The target was an immunity 42 family protein from Bacteroidales, possibly a single domain of it: MIIGDPYKFAIIIEFVPDWNTQNSWRNGIILFSINGNLLCDEIRTSTLNVDLHELINNMKRIESDVPISTLIYNMDKHSAFKEMYNTSFPSDINTPNNYIYRVSTTELEDDGYYIFAVANNDSFRILGGKMKMPTMECDNIVEVFLSRCYLSHFLEKLICSAEV

The starting design was a 65-residue minibinder: SRRSPSVRALARIIRLLVGILREANPDPSDEERALKAALEEEPEDMEEALRMFQRVLDAHKRRQQ

The predicted pose of the binder on its target:
């Protein structure tokens, strides 16, 4: 099943029943696509009910508490990605995490892939890429620009898919 | 059954990903054509499904470069 346009922002999901250990766990595959690029190196088992819930919460926050920054919105993609990463996951232990830009799920981030959103009025810039640890080098940064209408429609379909 | 629900789920994802590769490249490589033709037949078991899936991911990664 595909939610969204793979050449914009989409997820590709399938539940894999043989990977379930108990009825409460819904395991399968989730793939993120940005501008026709898959944010995936290898097949991994995902806890889909957890990932979908986390993604819904992130998308709801982005729609209701729009992450407006004309400065970050106009940066080159590498600088924008690093800036939003450093806001979300600051290296300074005295600075709390701030997830205003965060779209990616914990399981995607465990694979080293991150997704952020920043807005200028009704236009959203979505960036995805790999952050190499511990060097903090970022690779394969991809981006797309989306309307608020697109994100609202994506979120609506996502909620309907997660409720089954 | 020889084609479990899990093998069918992987086959659906593989077909979707091949469709994405095809649309991105109107003149696909011989490898992509062969992979598409092979995917008209569902994989027989989980090992075959996982191998086909990894081949499609590798093809996507090559396109991204």
């Amino acid at each position: 099943m595909i939610i969204g346009d793979p050449y914009k922002f989409a997820i590709i999901i399938e539940f894999v029943p043989d990977w379930n250990t108990q009825n409460s766990w819904r395991n399968g595959i989730i793939l993120f696509s940005i501008n026709g690029n898959l944010l995936c190196d290898e097949i991994r088992t995902s806890t889909l009910n957890v990932d979908l819930h986390e993604l819904i919460n992130n998308m709801k926050r982005i729609e209701s508490d729009v992450p407006i920054s004309t400065l970050i919105y106009n940066m080159d993609k590498h600088s924008a990605f690093k800036e939003m990463y450093n806001t979300s996951f600051p290296s300074d232990i005295n600075t709390p995490n701030n997830y205003i830009y965060r779209v990616s799920t914990t399981e995607l981030e465990d694979d080293g892939y991150y997704i952020f959103a920043v807005a200028n009025n009704d236009s959203f810039r979505i960036l995805g890429g790999k952050m190499k640890m511990p060097t903090m080098e970022c690779d394969n940064i991809v981006e797309v620009f989306l309307s608020r209408c697109y994100l609202s429609h994506f979120l609506e379909k996502l909620i309907c898919s997660a409720e089954v | 059954s020889r084609r479990s629900p899990s093998v069918r789920a992987l086959a659906r994802i593989i077909r979707l990903l091949v469709g994405i590769l095809r649309e991105a490249n109107p003149d696909p490589s011989d490898e992509e054509r062969a992979l598409k033709a092979a995917l008209e037949e569902e994989p027989e078991d989980m090992e075959e499904a996982l191998r086909m899936f990894q081949r499609v991911l590798d093809a996507h990664k090559r396109r991204q470069q």

The site on the target combined hydrophobic strand residues (Ile2, Ile12, Ile29, Leu31, Leu38) with Glu14, a short helix bearing Asp18 and Trp19, and loops around Tyr7 and Ile43. The binder presented its first and third helices to this surface. All structures and changes in binding came from a computer model, with nothing measured at the bench.

The first design carried A9G and E23R. Binder Ala9 had grazed target Glu14, Phe15 and Val16, and Glu23 had rested against target Tyr7. The calculation favored the pair, and this became the incumbent. Arg23 stayed on Tyr7, while binder Leu50 and Leu57 picked up target Trp19 and Ile43, respectively. A guanidinium group may suit the aromatic ring better than a carboxylate, though neither edit was tested alone.

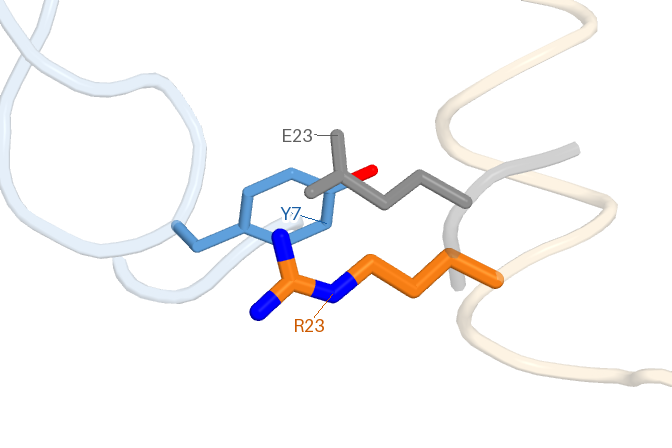
E23R beside target Tyr7, with the old side chain gray, the new one orange and target residues blue. Each close-up shows one of several predicted models, with close polar atoms joined by dashes; the description keeps to bonds found in a majority of the models.

Next came I13L, L17W, R23Y and M46I. Binder Ile13 had contacted target Ile12 and Glu14, Leu17 target Leu31 and Leu38, and Arg23 target Tyr7; Met46 had skimmed the region of target Trp19. The predicted loss was large, and the model could not place the binder reliably. Tryptophan may have been too bulky at 17, but the cause was not isolated.

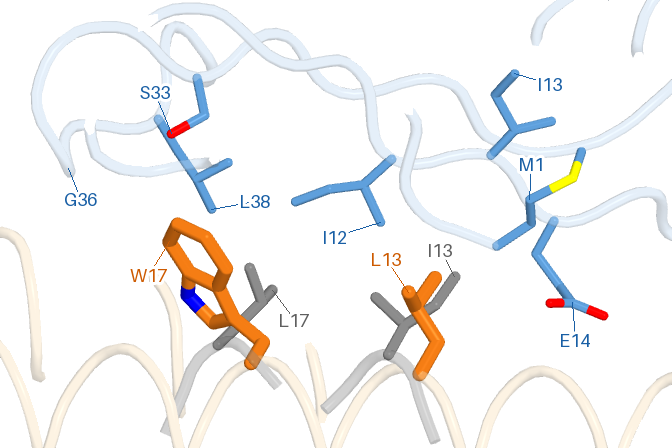
I13L and L17W near target Ile12, Glu14 and Leu38.

I13S and I14F replaced the binder isoleucine lying on target Ile12 and Glu14 and a neighbor with no lasting contact. This design was inferior by the score. Ser13 hydrogen-bonded to the backbone of target Met1, but Phe14 only brushed target Ile29 and Leu31. Binder Leu17 lost Leu31, and Arg12 lost its salt bridge to target Glu14. The new ring apparently gave too little in return.

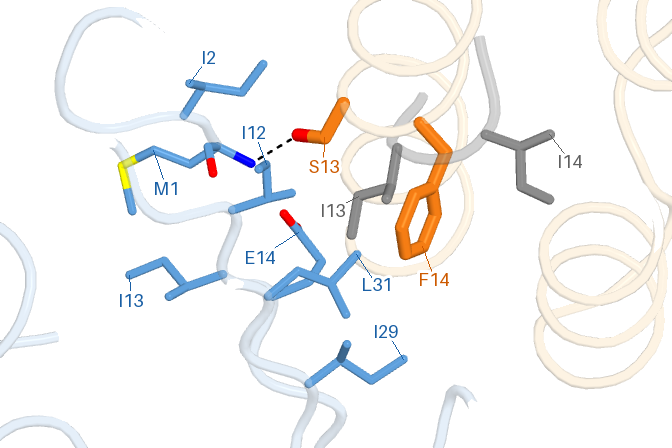
I13S and I14F with target Met1, Glu14, Ile29 and Leu31.

The fourth design combined R23A, F53L, A59R and H60A. Arg23 had touched target Tyr7, Phe53 target Ile29, Leu31 and Ile43, and His60 target Leu38, while Ala59 had no partner. It was much less likely to bind, by the model, and yielded no trustworthy complex. Shrinking several contacting side chains together probably removed too much packing.

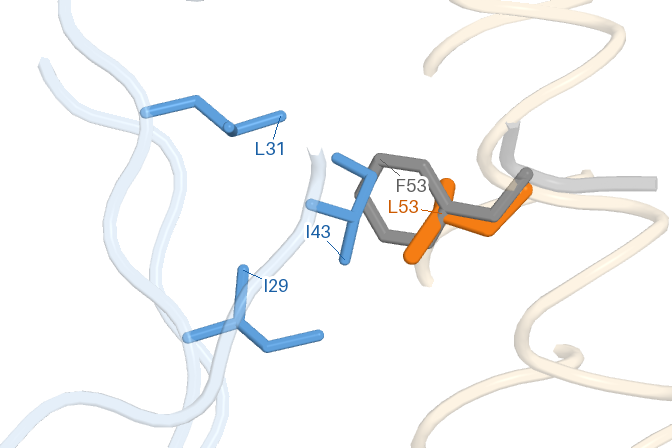
F53L facing target Ile29, Leu31 and Ile43.

G9E, R23S and L50Y followed. Binder Gly9 had sat near target Glu14, Arg23 on target Tyr7, and Leu50 between target Trp19 and Ile43. The calculation strongly disfavored the set, leaving the docking uncertain. Repulsion between the new glutamate and Glu14, or crowding by the tyrosine, could have been responsible.

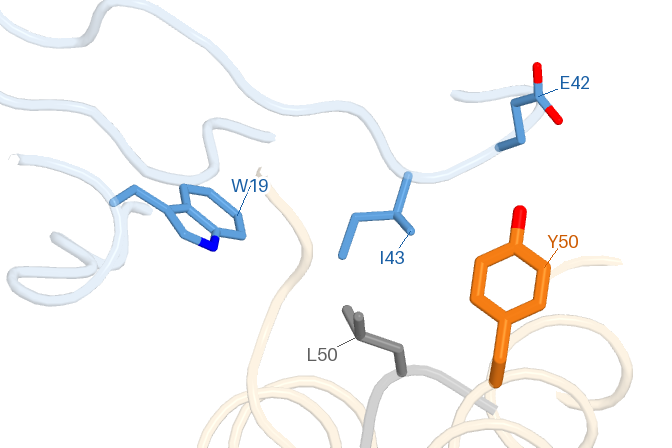
L50Y with target Trp19, Glu42 and Ile43.

The sixth design joined I13S and I14F to L17A and E47D. Ile13 had lain on target Ile12 and Glu14, and Leu17 on target Leu31 and Leu38; neither Ile14 nor Glu47 had engaged the target. The modelled interface improved greatly, making this the incumbent. Ser13 now hydrogen-bonded to both the Met1 backbone and Glu14 of the target, Phe14 settled against target Ile29 and Ile43, and binder Leu10 gained target Glu14 and Trp19. Ala17 made only light contact, and Asp47 none.

Only the edits at 17 and 47 separated this from the third design. Since 47 touched nothing, the likelier explanation was that trimming Leu17 made room for the first helix to seat Phe14.

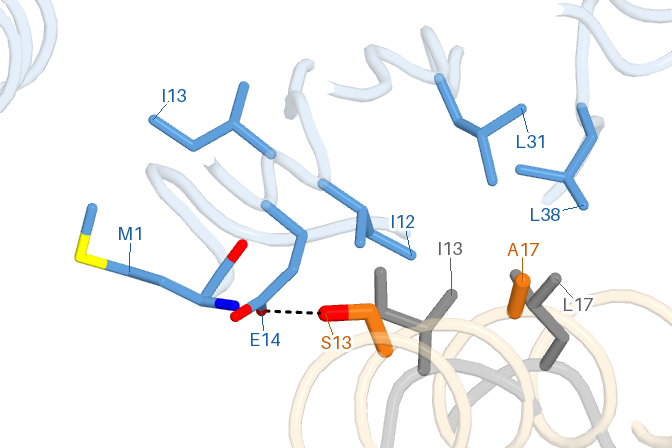
I13S and L17A near target Met1, Glu14, Leu31 and Leu38.

S1M, L16E and A24I were then applied. Binder Ser1 had been free of the target, Leu16 had grazed target Ile12, and Ala24 target Gly36. The result was a large predicted loss. The binder adopted a different pose, with Glu16 against target Ile2 and Ile24 just reaching target Asp5. A charge beside hydrophobic residues may have unsettled the earlier arrangement, as might the added bulk at 24.

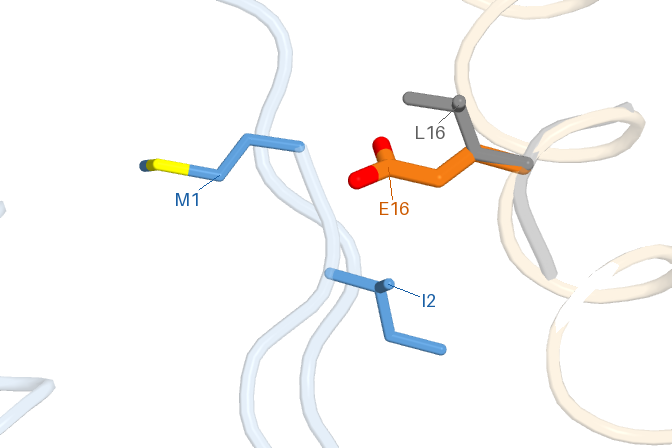
L16E by target Met1 and Ile2, with the earlier binder superimposed on the variant's pose.

The eighth design introduced G9A, R15N and M46S. Gly9 had lightly touched target Glu14, Arg15 had no partner, and Met46 had leaned on target Asp18 and Trp19. It was superior by the score and took over as incumbent. Ala9 met Glu14 more fully, and Ser46 hydrogen-bonded to Asp18 while staying against Trp19. Binder Asp47 gained a hydrogen bond to Trp19, and Leu16 reached target Ile2. The serine may have let the third helix approach more closely, and alanine generally steadies a helix better than glycine, but their contributions could not be separated.

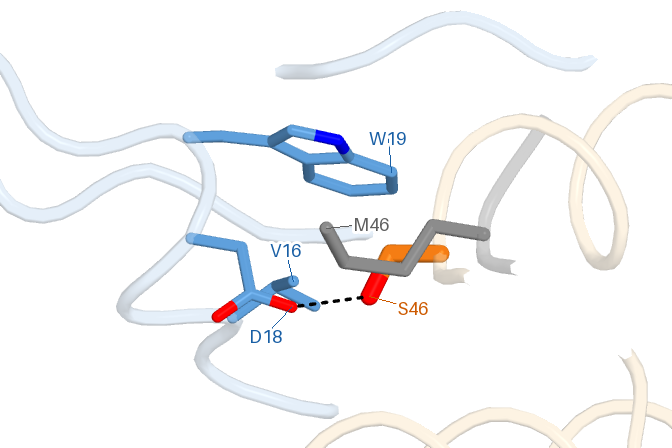
M46S beside target Val16, Asp18 and Trp19.

I20V and K61R altered an isoleucine contacting target Pro6, Gly36 and Leu38, and a lysine salt-bridged to target Asp41. The calculation was essentially indifferent, so the incumbent stayed. Val20 kept the same partners, and Arg61 hydrogen-bonded to the Asp41 backbone instead. Both positions seemed to tolerate a close chemical relative.

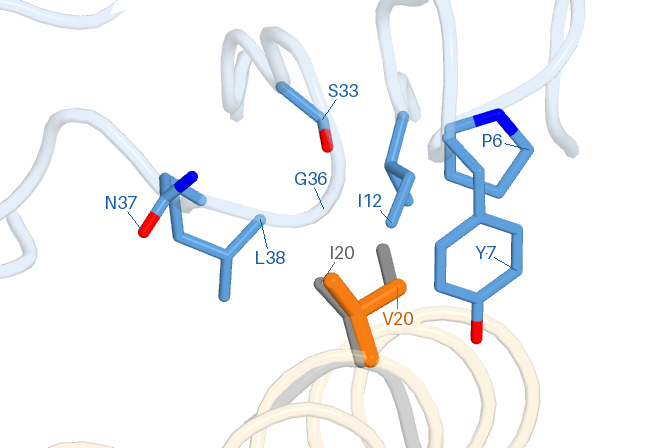
I20V among target Pro6, Gly36 and Leu38.

The tenth design made F14I, L16F and D47V. Phe14 had covered target Ile29 and Ile43, Leu16 had touched target Ile2, and Asp47 had bonded to target Trp19. The modelled interface deteriorated sharply. Phe16 spread over target Ile2, Pro6 and Ile12, but Ile14 and Val47 lost contact, and binder Ser46 switched its hydrogen bond from target Asp18 to Trp19. Extra packing at 16 apparently could not offset those losses.

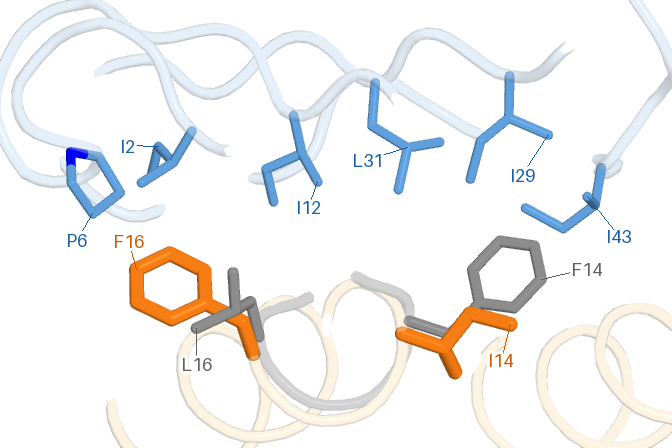
L16F and F14I with target Ile2, Pro6, Ile12, Ile29 and Ile43.

L21M, D47L and Q54V came next. Leu21 had rested on target Leu38, Asp47 had bonded to target Trp19, and Gln54 had hydrogen-bonded to the backbone of target Asp41 and Ile43. This design was far inferior by the score. Met21 retained Leu38, but Leu47 and Val54 made only glancing contacts, and binder Leu50 left Trp19. Aliphatic side chains cannot supply those hydrogen bonds, which probably mattered here.

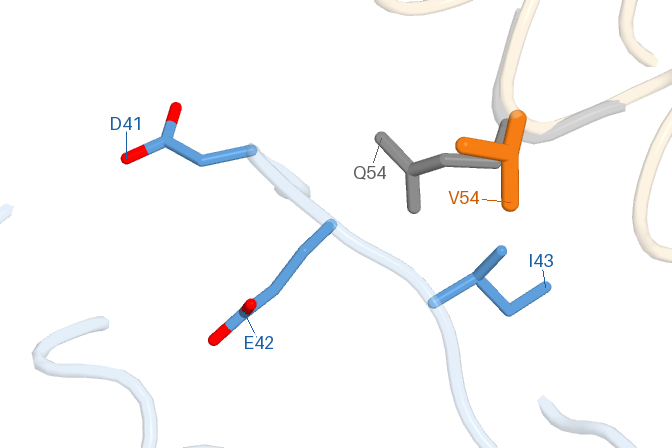
Q54V along target Asp41, Glu42 and Ile43.

The twelfth design paired L10H with S13Q. Leu10 had nestled among target Glu14, Val16, Trp19 and Ile29, and Ser13 had bonded to target Met1 and Glu14. Binding became much less likely, by the model, with no dependable placement. Histidine may have been too polar for that largely hydrophobic niche, or glutamine too long to reproduce the serine's bonds.

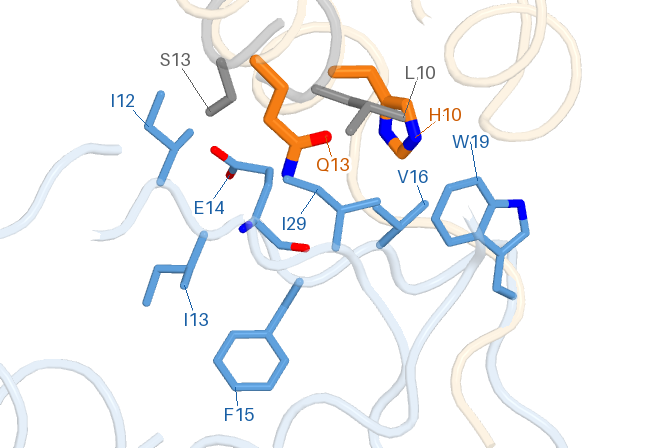
S13Q and L10H near target Glu14, Val16, Trp19 and Ile29, with the variant overlaid on the incumbent's pose.

V7Y, F14M and D47G changed a valine grazing target Asp18, the ring on target Ile29 and Ile43, and the aspartate bonded to target Trp19. They were heavily disfavored by the calculation. Tyr7 of the binder reached Ile43, while binder Gln54 and Leu57 lost their packing there. Met14 only skimmed target Leu31, and the Trp19 bond was gone. The tyrosine may have competed for Ile43, compounding the other losses.

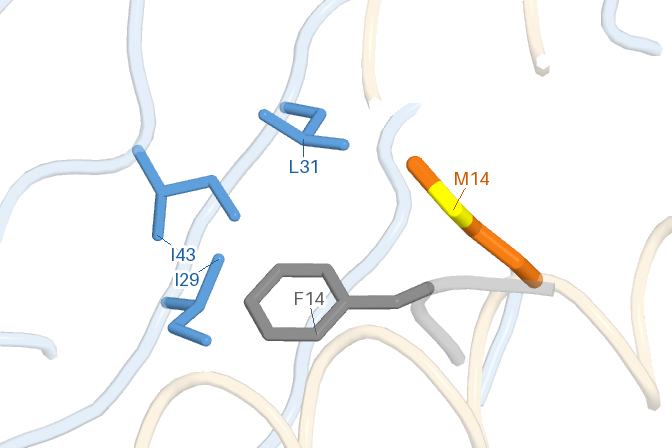
F14M facing target Ile29, Leu31 and Ile43.

The fourteenth design carried F14I, A17L and K61R. Phe14 had engaged target Ile29 and Ile43, Ala17 had sat lightly over target Ile12, Leu31 and Leu38, and Lys61 had paired with target Asp41. A steep predicted loss followed, without a credible complex. Arg61 had been tolerated alongside Val20, so suspicion fell on restoring the original Ile14 and Leu17, which may no longer have suited a helix bearing Ser13.

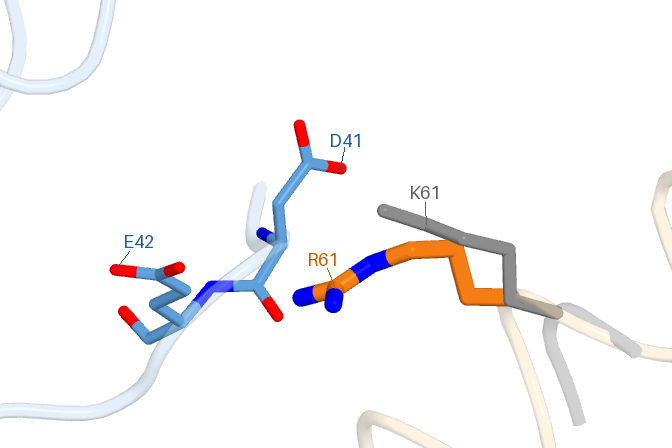
K61R by target Asp41 and Glu42, with the variant overlaid on the incumbent's pose.

F14V and D47L again replaced the ring on target Ile29 and Ile43 and the hydrogen-bond partner of target Trp19. The design was less likely to bind, by the model. Val14 just reached Ile29, Leu47 brushed Trp19, and binder Leu57 lost Ile43. Valine was presumably too short to span the patch, although the missing aspartate could also have contributed.

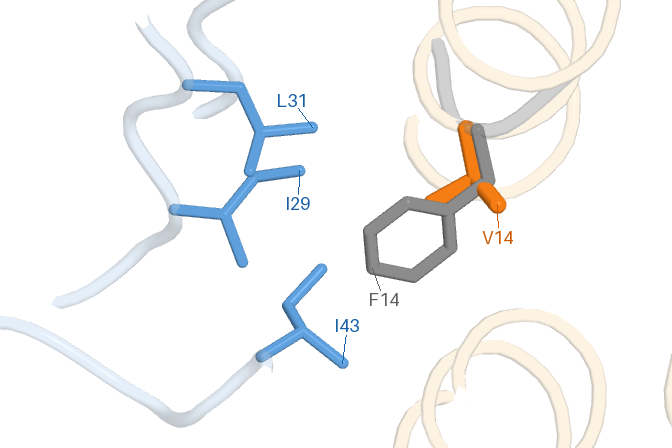
F14V opposite target Ile29, Leu31 and Ile43.

A17V, F53M and K61H made up the sixteenth design. Ala17 had grazed target Ile12, Leu31 and Leu38, Phe53 had pressed on target Leu31 and Ile43, and Lys61 had formed the salt bridge to target Asp41. The calculation disfavored it by a wide margin and could not settle the binder's position. Crowding at 17, loss of the ring at 53 and loss of a full charge at 61 were all plausible causes.

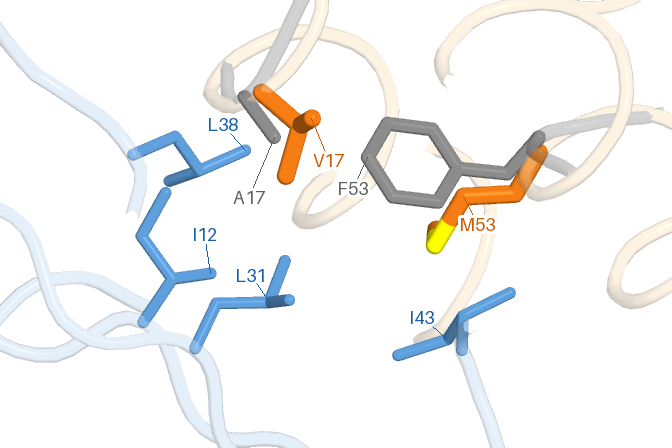
F53M and A17V with target Ile12, Leu31, Leu38 and Ile43, the variant overlaid on the incumbent's pose.

A24T and F53W enlarged an alanine near target Gly36 and the phenylalanine on target Leu31 and Ile43. The modelled interface deteriorated markedly. Thr24 contacted Gly36 and Trp53 kept the phenylalanine's partners, but binder Ser46 and Asp47 lost their hydrogen bonds to target Asp18 and Trp19. The larger ring may have displaced the third helix.

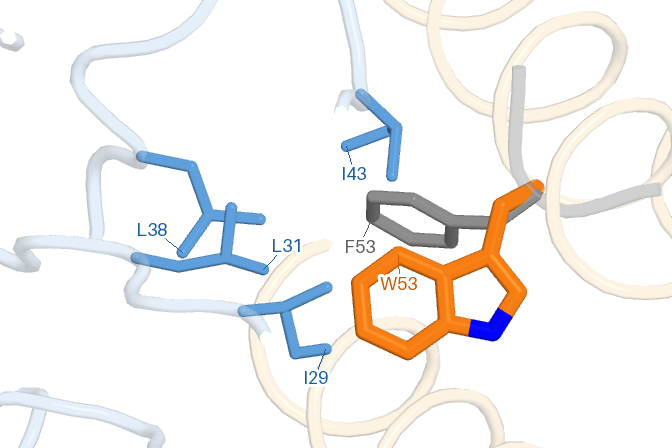
F53W with target Ile29, Leu31, Leu38 and Ile43.

The eighteenth design tried F14H, A17P and Q54N. Phe14 had lain on target Ile29 and Ile43, Ala17 close to target Leu31 and Leu38, and Gln54 along the backbone of target Asp41 and Ile43. It was greatly inferior by the score, and its docking was unreliable. Proline could have kinked the first helix, histidine was more polar than the ring it replaced, and asparagine may have fallen short of the backbone.

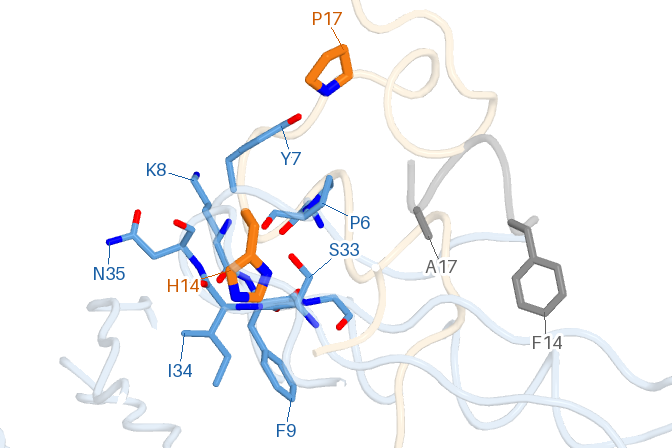
F14H and A17P with target Pro6, Tyr7 and Ser33, the variant overlaid on the incumbent's pose.

S4I was then combined with F53W. Binder Ser4 had lightly touched target Asp18, and Phe53 target Leu31 and Ile43. The predicted loss was large. Ile4 made no lasting contact, Trp53 added target Leu38, and binder Ser46 again gave up its bond to Asp18. With different companions, both Trp53 designs had lost that bond, suggesting that the indole was too large.

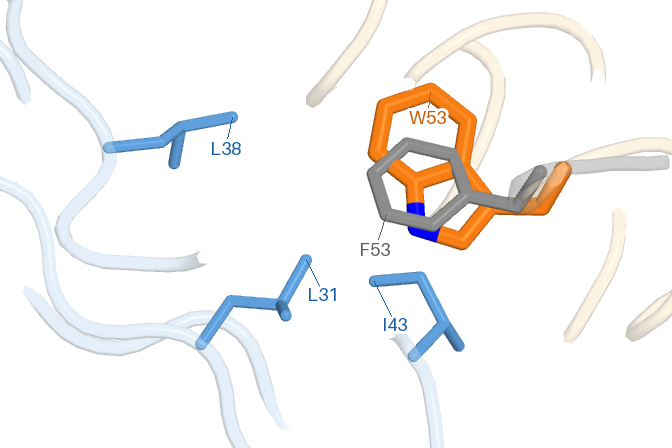
F53W against target Leu31, Leu38 and Ile43.

The best design overall was the eighth, strongly favored over the start by the calculation and with a confidently modelled interface. It retained I13S, I14F, R15N, L17A, E23R, M46S and E47D, with position 9 back to alanine: SRRSPSVRALARSFNLAVGILRRANPDPSDEERALKAALEEEPEDSDEALRMFQRVLDAHKRRQQ

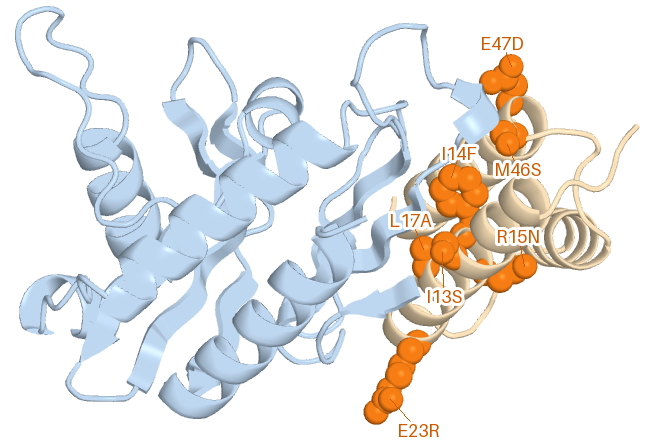
The final complex, with the target pale blue, the binder pale orange and side chains differing from the start as orange spheres.

The predictions favored a binder that covered the target's Ile29, Leu31 and Ile43 with phenylalanines at 14 and 53, with a small alanine at 17 apparently leaving room. Aliphatic side chains completed the packing: Leu10 by target Val16 and Trp19, Leu50 and Leu57 on target Ile43, Leu16 on target Ile2, and isoleucine or valine at 20 with Leu21 on target Leu38.

Around that core, the model preferred Ser13 for target Met1 and Glu14, Ser46 for target Asp18, Asp47 for target Trp19 and Gln54 for the backbone of target Asp41 and Ile43. Arg23 lay on target Tyr7, and lysine or arginine at 61 met Asp41. Most edits came in groups, so individual assignments remained inferences. On that basis, the predictions argued against replacing either phenylalanine, even with tryptophan at 53, enlarging 17 beside Phe14, putting polar groups at 10 or 16, and trading the hydrogen bonds at 47 and 54 for hydrophobic side chains.